# Side-chain changes in a minibinder against endoribonuclease YbeY

Target, endoribonuclease YbeY: MDLELYDQTTTGAQPEQLQLIRDLIDLAGQTLKLRDDTEVSVTLMNNDAIQKINEQYRGVDRPTDVISFAMHDDDEDDLIVMDPEMAAEMPLNLGDIMISVDKVSEQAAFLNHSEARELGYLVVHGFLHLNGYDHLQPADETEMFTLQRQILDAYGLEK

Starting minibinder: GELERKAKYVLVILQQRIKHARERYPDLKVLGIEQEVDGDTVTFTAFFDDAEEHVLRELLASLERAYAKTGYNVTVRLENGRIIVILQ

The predicted pose of the binder on its target:
């Protein structure tokens, strides 16, 4: 995976958190058999920043734990029409994942989980959404959560 | 021709990275992108409404990394609150 990782948190993310994200994105990309040059971004932020994004793009004026922006879901009418030769040259861009570190801490405490486990869960969850998985139907929910657990277990975040 | 195809590729990358920046920075307003062709040189200029310098420098760095992967002769500059992309 070709990951762009942004830290917009007030106090700065810990090196262990940044490394966890890199490792999980690579493992998730391998699990889904994506090309090595497939592009994705992850941005860590606080509740106030993600609240602004949630309001602007989803119409909800409150913080949330994760927001995913799939490249294919927005403004496809504004995209330049690519011929097959150009599409083969360009890396696949999955889109962007925004995560609130405040929500990681809050949810880790509420669920009695480590922050590493909660952060890992949100990263993988957002990544699967960018790849077209959802949980709107019971069968789709089972598939997505099974794959998510597979990735987290393979990394060693079982708790 | 070849120049026109490369110019289209360069523009798609510019639009993608601007879209990503707007998602991270909801207050970032894009006024437009202008294209100029002078001989074998194509220049794209992206205009922003009162964008903060640190936002534009982050976008510049992302564009530099993306264009480096193409192998094209592309220069990216930040001048007077504008992103300038030069394909030669």
């Amino acid at each position: 995976m070709d990951l762009e990782l942004y830290d917009q948190t007030t106090t700065g993310a810990q090196p262990e958190q940044l490394q966890l994200i890199r490792d999980l994105i690579d493992l998730a990309g391998q699990t889904l058999k994506l090309r090595d040059d497939t592009e994705v971004s992850v941005t860590l932020m606080n509740n106030d920043a993600i609240q602004k994004i949630n309001e602007q793009y989803r119409g909800v004026d409150r913080p949330t734990d994760v927001i995913s922006f799939a490249m294919h879901d927005d403004d496809e009418d504004d995209l330049i029409v690519m011929d097959p030769e150009m599409a083969a040259e360009m890396p696949l861009n999955l889109g962007d994942i925004m995560i609130s570190v405040d929500k990681v801490s809050e949810q880790a405490a509420f669920l009695n989980h480590s922050e590493a486990r909660e952060l890992g869960y949100l990263v993988v969850h957002g990544f699967l959404h960018l790849n077209g998985y959802d949980h709107l139907q019971p069968a789709d929910e089972t598939e997505m959560f099974t794959l998510q657990r597979q990735i987290l277990d393979a990394y060693g975040l079982e708790k | 021709g070849e120049l026109e195809r490369k110019a289209k590729y360069v523009l798609v990358i510019l639009q993608q990275r601007i879209k990503h920046a707007r998602e991270r920075y909801p207050d970032l307003k894009v006024l437009g992108i202008e294209q100029e062709v002078d001989g074998d040189t194509v220049t794209f200029t992206a205009f922003f409404d009162d964008a903060e310098e640190h936002v534009l420098r982050e976008l510049l760095a992302s564009l530099e990394r993306a264009y480096a992967k193409t192998g094209y002769n592309v220069t990216v500059r930040l001048e007077n609150g504008r992103i300038i992309v030069i394909l030669q």

All structures and outcomes described here are computed predictions, and none was measured experimentally.

## The second helix and target Y6

The first trial, E58S, left predicted binding essentially unchanged. E58, in the binder's second helix, had rested against target Y6, which the shorter serine only grazed. That contact therefore seemed to contribute little, and the starting design remained the baseline.

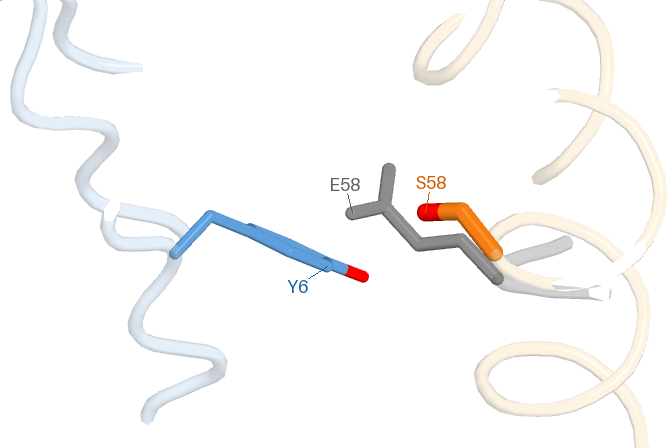
E58S beside target Y6, with the old side chain in gray, the new one in orange and the target in blue, as in all close-ups. Each close-up shows one of several predicted models, with close polar atoms joined by dashes; the text goes by what most predictions agree on, which may be fewer bonds.

## The first helix and the target's methionines

Y9R/R22K, a pair of changes in the binder's first helix, was predicted to strengthen binding and became the baseline. Y9 had lain against target M86, E89 and M90, whereas the arginine kept only M90. R22 had brushed target Y57, and the lysine found no stable partner. Binder Q16 also lost its contact with target M71, and binder Y72 its hydrogen bond to target E89. These losses do not explain the gain. A positive charge near the acidic E89 may have helped, but the trial could not separate the two changes.

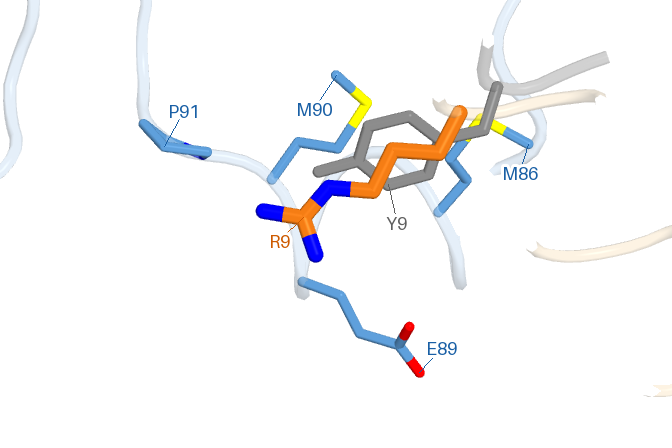
Y9R with target M86, E89, M90 and P91.

Q16G was computed to be strongly unfavorable and was discarded. Q16, midway along the binder's first helix, had leaned on target I80, and with glycine there the binder could no longer be placed reliably on the target. Glycine offers no side chain and tends to destabilize helices, so either the contact or the helix beneath it may have suffered.

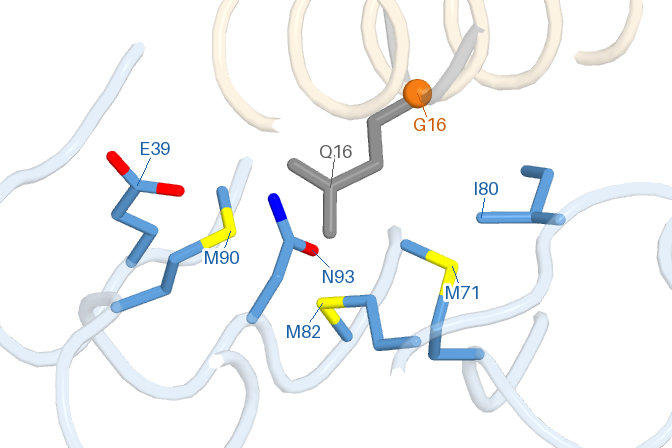
Q16G, laid onto the earlier design's pose, with target residues including M71, I80 and N93.

The next trial, K8E, was predicted to weaken binding sharply and was dropped. Binder K8 had lain against target M86, while the variant gave no trustworthy model of the complex. Lysine's long hydrocarbon stem suits a methionine neighbor. Glutamate shortens that stem and brings negative charge toward an acidic stretch of the target, both plausible reasons for the loss.

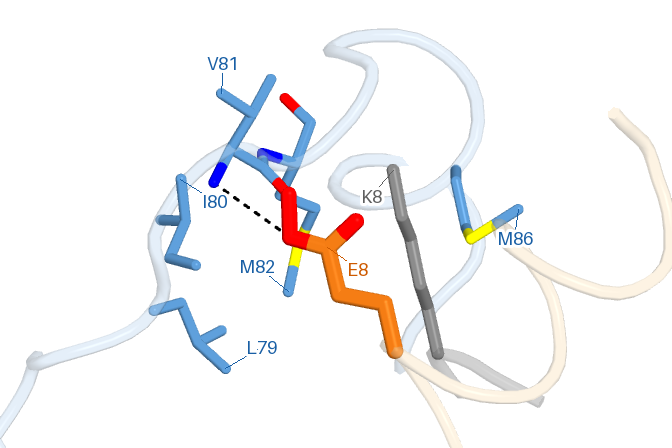
K8E with target L79, I80, V81, M82 and M86.

A large predicted loss also followed R9T/R65E, which was not kept. Binder R9 had contacted target M90, and R65, in the binder's second helix, had formed a salt bridge with target E4. No dependable binding arrangement emerged for the variant. Threonine is short and poorly suited to helices, and a glutamate at 65 would be expected to repel E4, so either change could have been responsible.

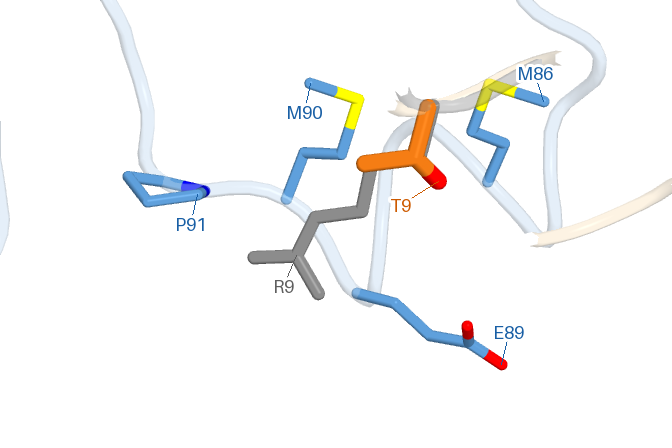
R9T, laid onto the earlier design's pose, with target M86, E89, M90 and P91.

## The end of the first helix and target D96

H20F was computed to be unfavorable, and the baseline stood. Binder H20 had sat against target M71 and D96 while hydrogen bonding to target N93. Phenylalanine touched these residues and target G95, and binder Q16 regained target M71, but the hydrogen bond was gone. This partly polar site appeared to value hydrogen bonding above added nonpolar contact.

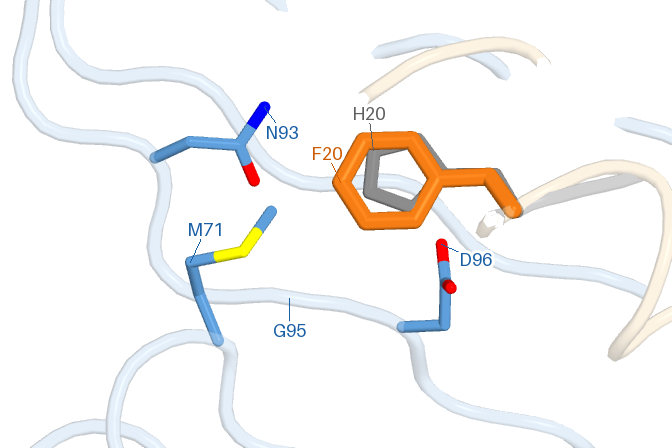
H20F with target M71, N93, G95 and D96.

E23W was predicted to strengthen binding greatly and was carried forward. Binder E23 had touched target F69 but held its negative charge close to target D74 and D96. Tryptophan removed that charge and spread across target Y57, F69, M71 and D96. Relief of repulsion and burial of a broad ring among aromatic and methionine side chains probably both contributed. Further along the interface, binder R9 gained target M86 and a salt bridge to target E89, and binder Q16 reached target M71. Binder R24 lost its contact with target M98, and binder K69 its salt bridge to target E39.

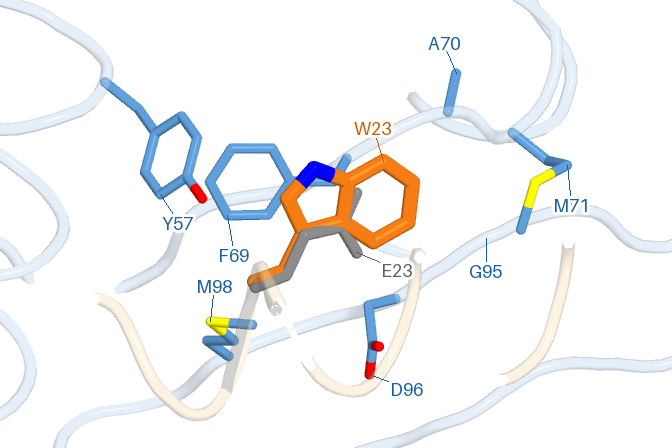
E23W with target residues including Y57, F69, M71 and D96.

W23Y/E58I weakened predicted binding and was set aside. Tyrosine at binder position 23 still met target Y57 and F69 but no longer reached M71 or D96. Isoleucine at 58 rested on target Y6, as the glutamate had. Since position 58 had already tolerated serine, the smaller ring at 23 was the likelier cause, although neither change was tested alone.

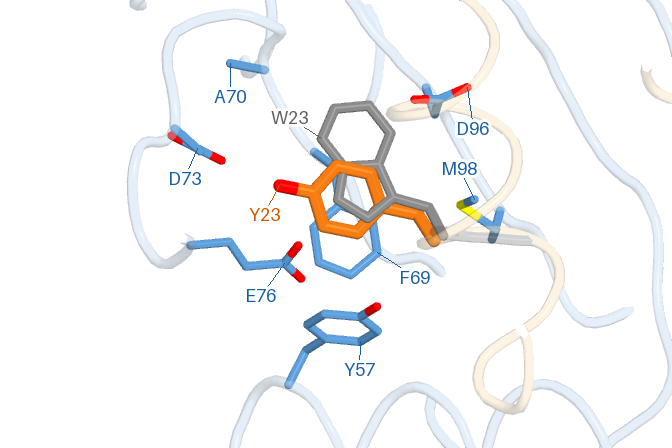
W23Y with target residues including Y57, F69 and D96.

## The nonpolar patch and the target helix beside it

The trial of V12S/Q15N was computed to be highly unfavorable and went no further. In the binder's first helix, V12 had nestled among target I80, M82 and M90, with Q15 also lying on I80. Serine retained only M90, and asparagine scarcely reached I80. Binder R9 lost target M86 and E89, and binder I13 lost target M90. New contacts, including binder L11 on target I80 and a salt bridge from binder R17 to target E4, did not compensate. Together, the shorter polar side chains probably covered this hydrophobic patch too poorly.

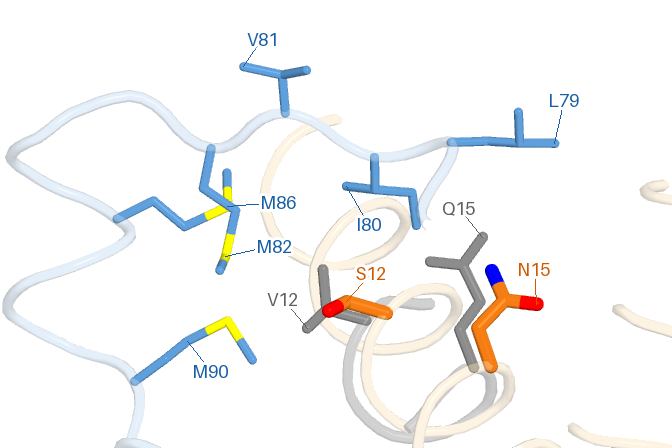
V12S/Q15N with target residues including I80, M82, M86 and M90.

R5K made no appreciable difference to predicted binding, so the baseline kept its arginine. Near the start of the binder's first helix, R5 had paired with target E89, and the lysine paired with target E85 instead. One salt bridge apparently substituted for the other, amid small contact shifts elsewhere.

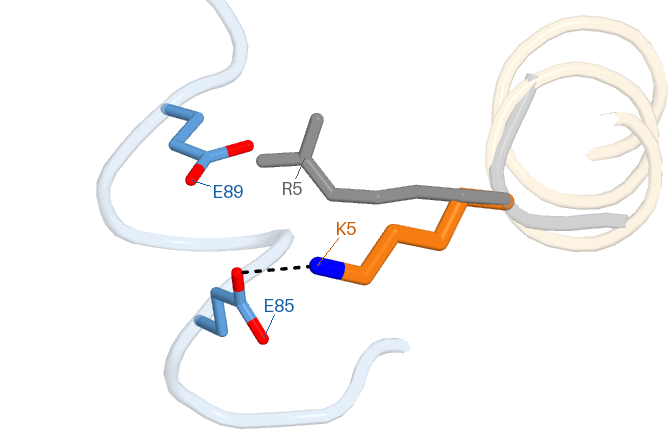
R5K with target E85 and E89.

## The binder's loop and the charged margins

Y25L, in the loop after the binder's first helix, was predicted to weaken binding substantially and was rejected. Tyrosine and leucine alike made only glancing contact with target Q8, so the local contacts do not explain the result. Binder R24 gained a hydrogen bond to target Y6, but farther away binder R9 lost target M86 and E89, and binder Q16 lost target N93. The tyrosine may have supported the loop and thereby the seating of the whole helix.

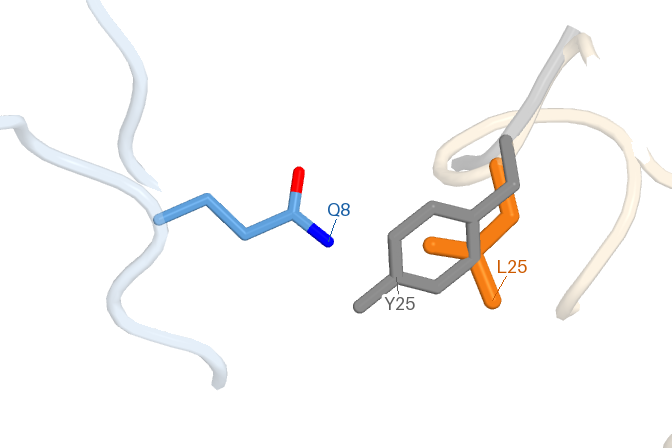
Y25L with target Q8.

K69R was computed to be neutral and was not adopted. K69, in the binder's second helix, had lain against target D2 and formed a salt bridge with it. Arginine bridged to both D2 and target E39, while binder H20 lost a hydrogen bond to target D96. Either positive side chain seemed adequate for this acidic edge.

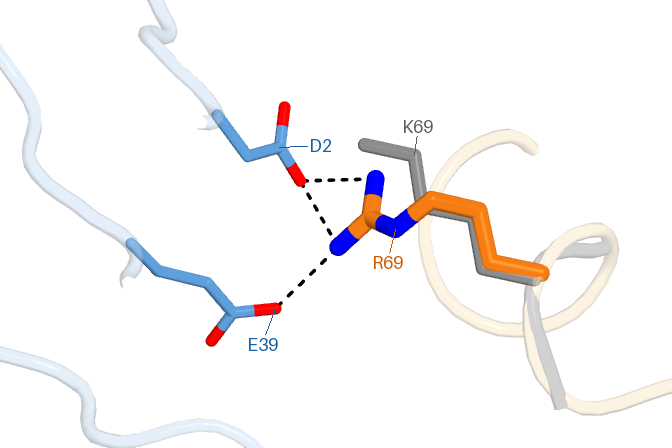
K69R with target D2 and E39.

Predicted binding was likewise little affected by D27E, and the baseline stayed. The binder's loop residue D27 had formed a salt bridge with target K52, whereas the longer glutamate held no lasting contact. Neighboring binder P26 also slipped away from K52. The ion pair appeared dispensable, as solvent-exposed ones often are.

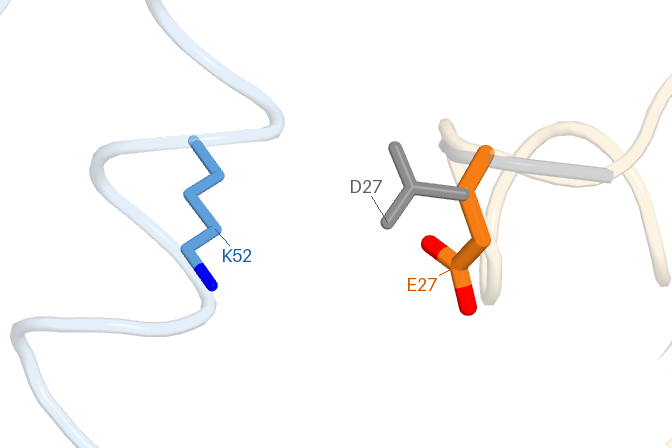
D27E with target K52.

## The two ends of the first helix and the adjoining loop

R9A was computed to be unfavorable and was not retained. Binder R9 had by then lain across target M86 and M90 and formed a salt bridge with target E89, but alanine touched only M90. This single change suggested that arginine's reach and charge were useful here. The hydrogen bond from binder H20 to target D96 also vanished, but it had done so in neutral trials too and was a less likely cause.

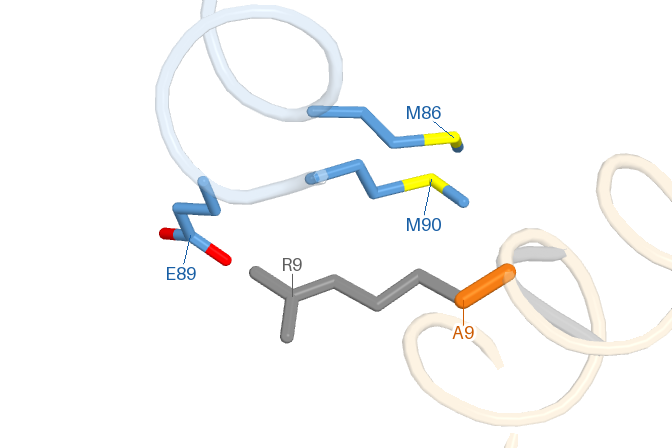
R9A with target M86, E89 and M90.

H20Q was predicted to strengthen binding and became the new baseline. Binder H20 had contacted target M71, N93, G95 and D96, with hydrogen bonds to N93 and D96. Glutamine preserved those hydrogen bonds while packing only against M71 and D96. Binder R24 regained target M98, and binder K69 recovered its salt bridge to target E39. A flexible amide may have satisfied the polar partners with less crowding than a ring, a reading consistent with the loss predicted for phenylalanine.

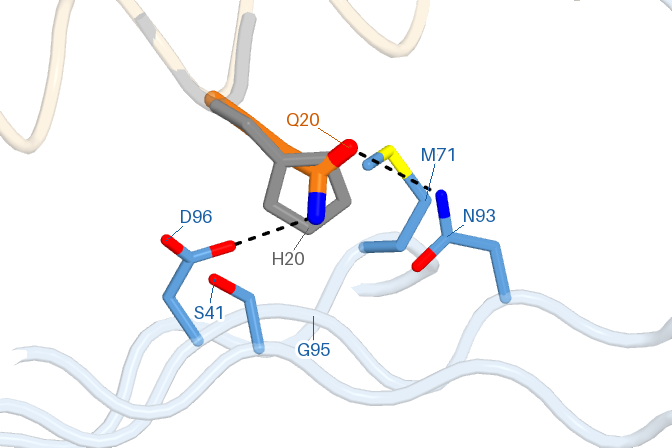
H20Q with target S41, M71, N93, G95 and D96.

D27K was computed to be neither favorable nor unfavorable and was left out. Reversing the charge in the binder's loop removed the salt bridge to target K52 and gave no persistent contact in its place. Binder P26 again lost K52, while binder Q20 gained a hydrogen bond to target S41. As with glutamate, position 27 seemed to matter little.

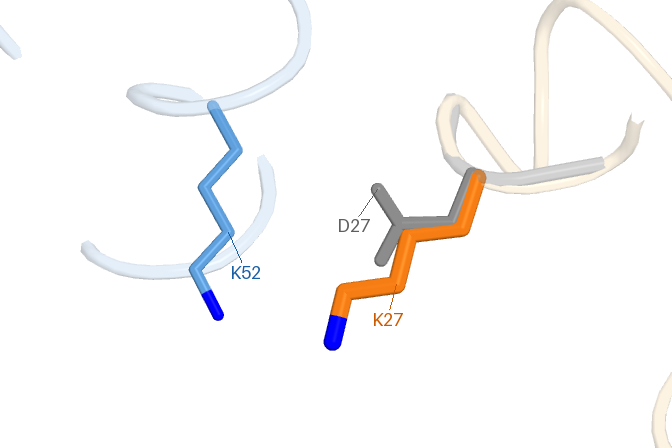
D27K with target K52.

## What the predictions favor at the YbeY surface

The best design carried Y9R/H20Q/R22K/E23W. It had a confidently modelled interface and was predicted to bind far more strongly than the starting design.

Final sequence: GELERKAKRVLVILQQRIKQAKWRYPDLKVLGIEQEVDGDTVTFTAFFDDAEEHVLRELLASLERAYAKTGYNVTVRLENGRIIVILQ

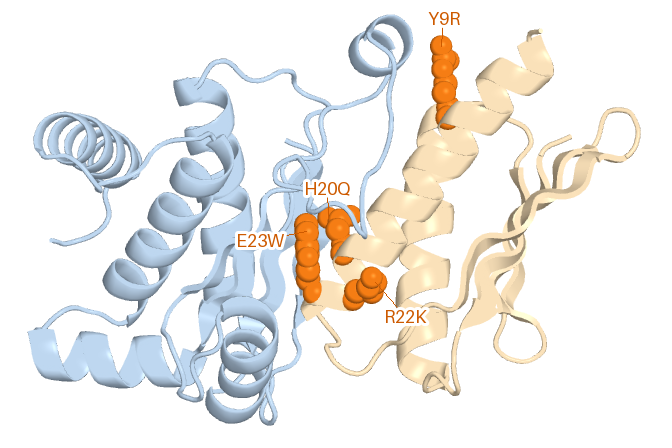
The final complex, with the target in pale blue, the binder in pale orange and the side chains that differ from the start as orange spheres.

The predictions favored an interface carried mainly by the binder's first helix. At one end, they preferred long, positive side chains, K8 and R9, able to lie on the target's M86 and M90 near its acidic E89. In the middle, they favored nonpolar V12 and the glutamines at 15 and 16 over the target patch around I80, although 12 and 15 were only changed together. At the other end, they favored a flexible hydrogen-bonding residue at 20 for target N93 and D96, and a large aromatic at 23, best of those tried as tryptophan, for target Y57, F69 and M71. Tyrosine was preferred to leucine at binder position 25, for reasons that remained unclear.

The binder's margins were more permissive: lysine or arginine served at 5 and 69, and positions 27 and 58 tolerated the single changes tried. The predictions argued against negative charge at binder positions 8 and 23, and possibly 65, against a purely nonpolar ring at 20, and against shortening the side chains that cover the target's isoleucine and methionine patch.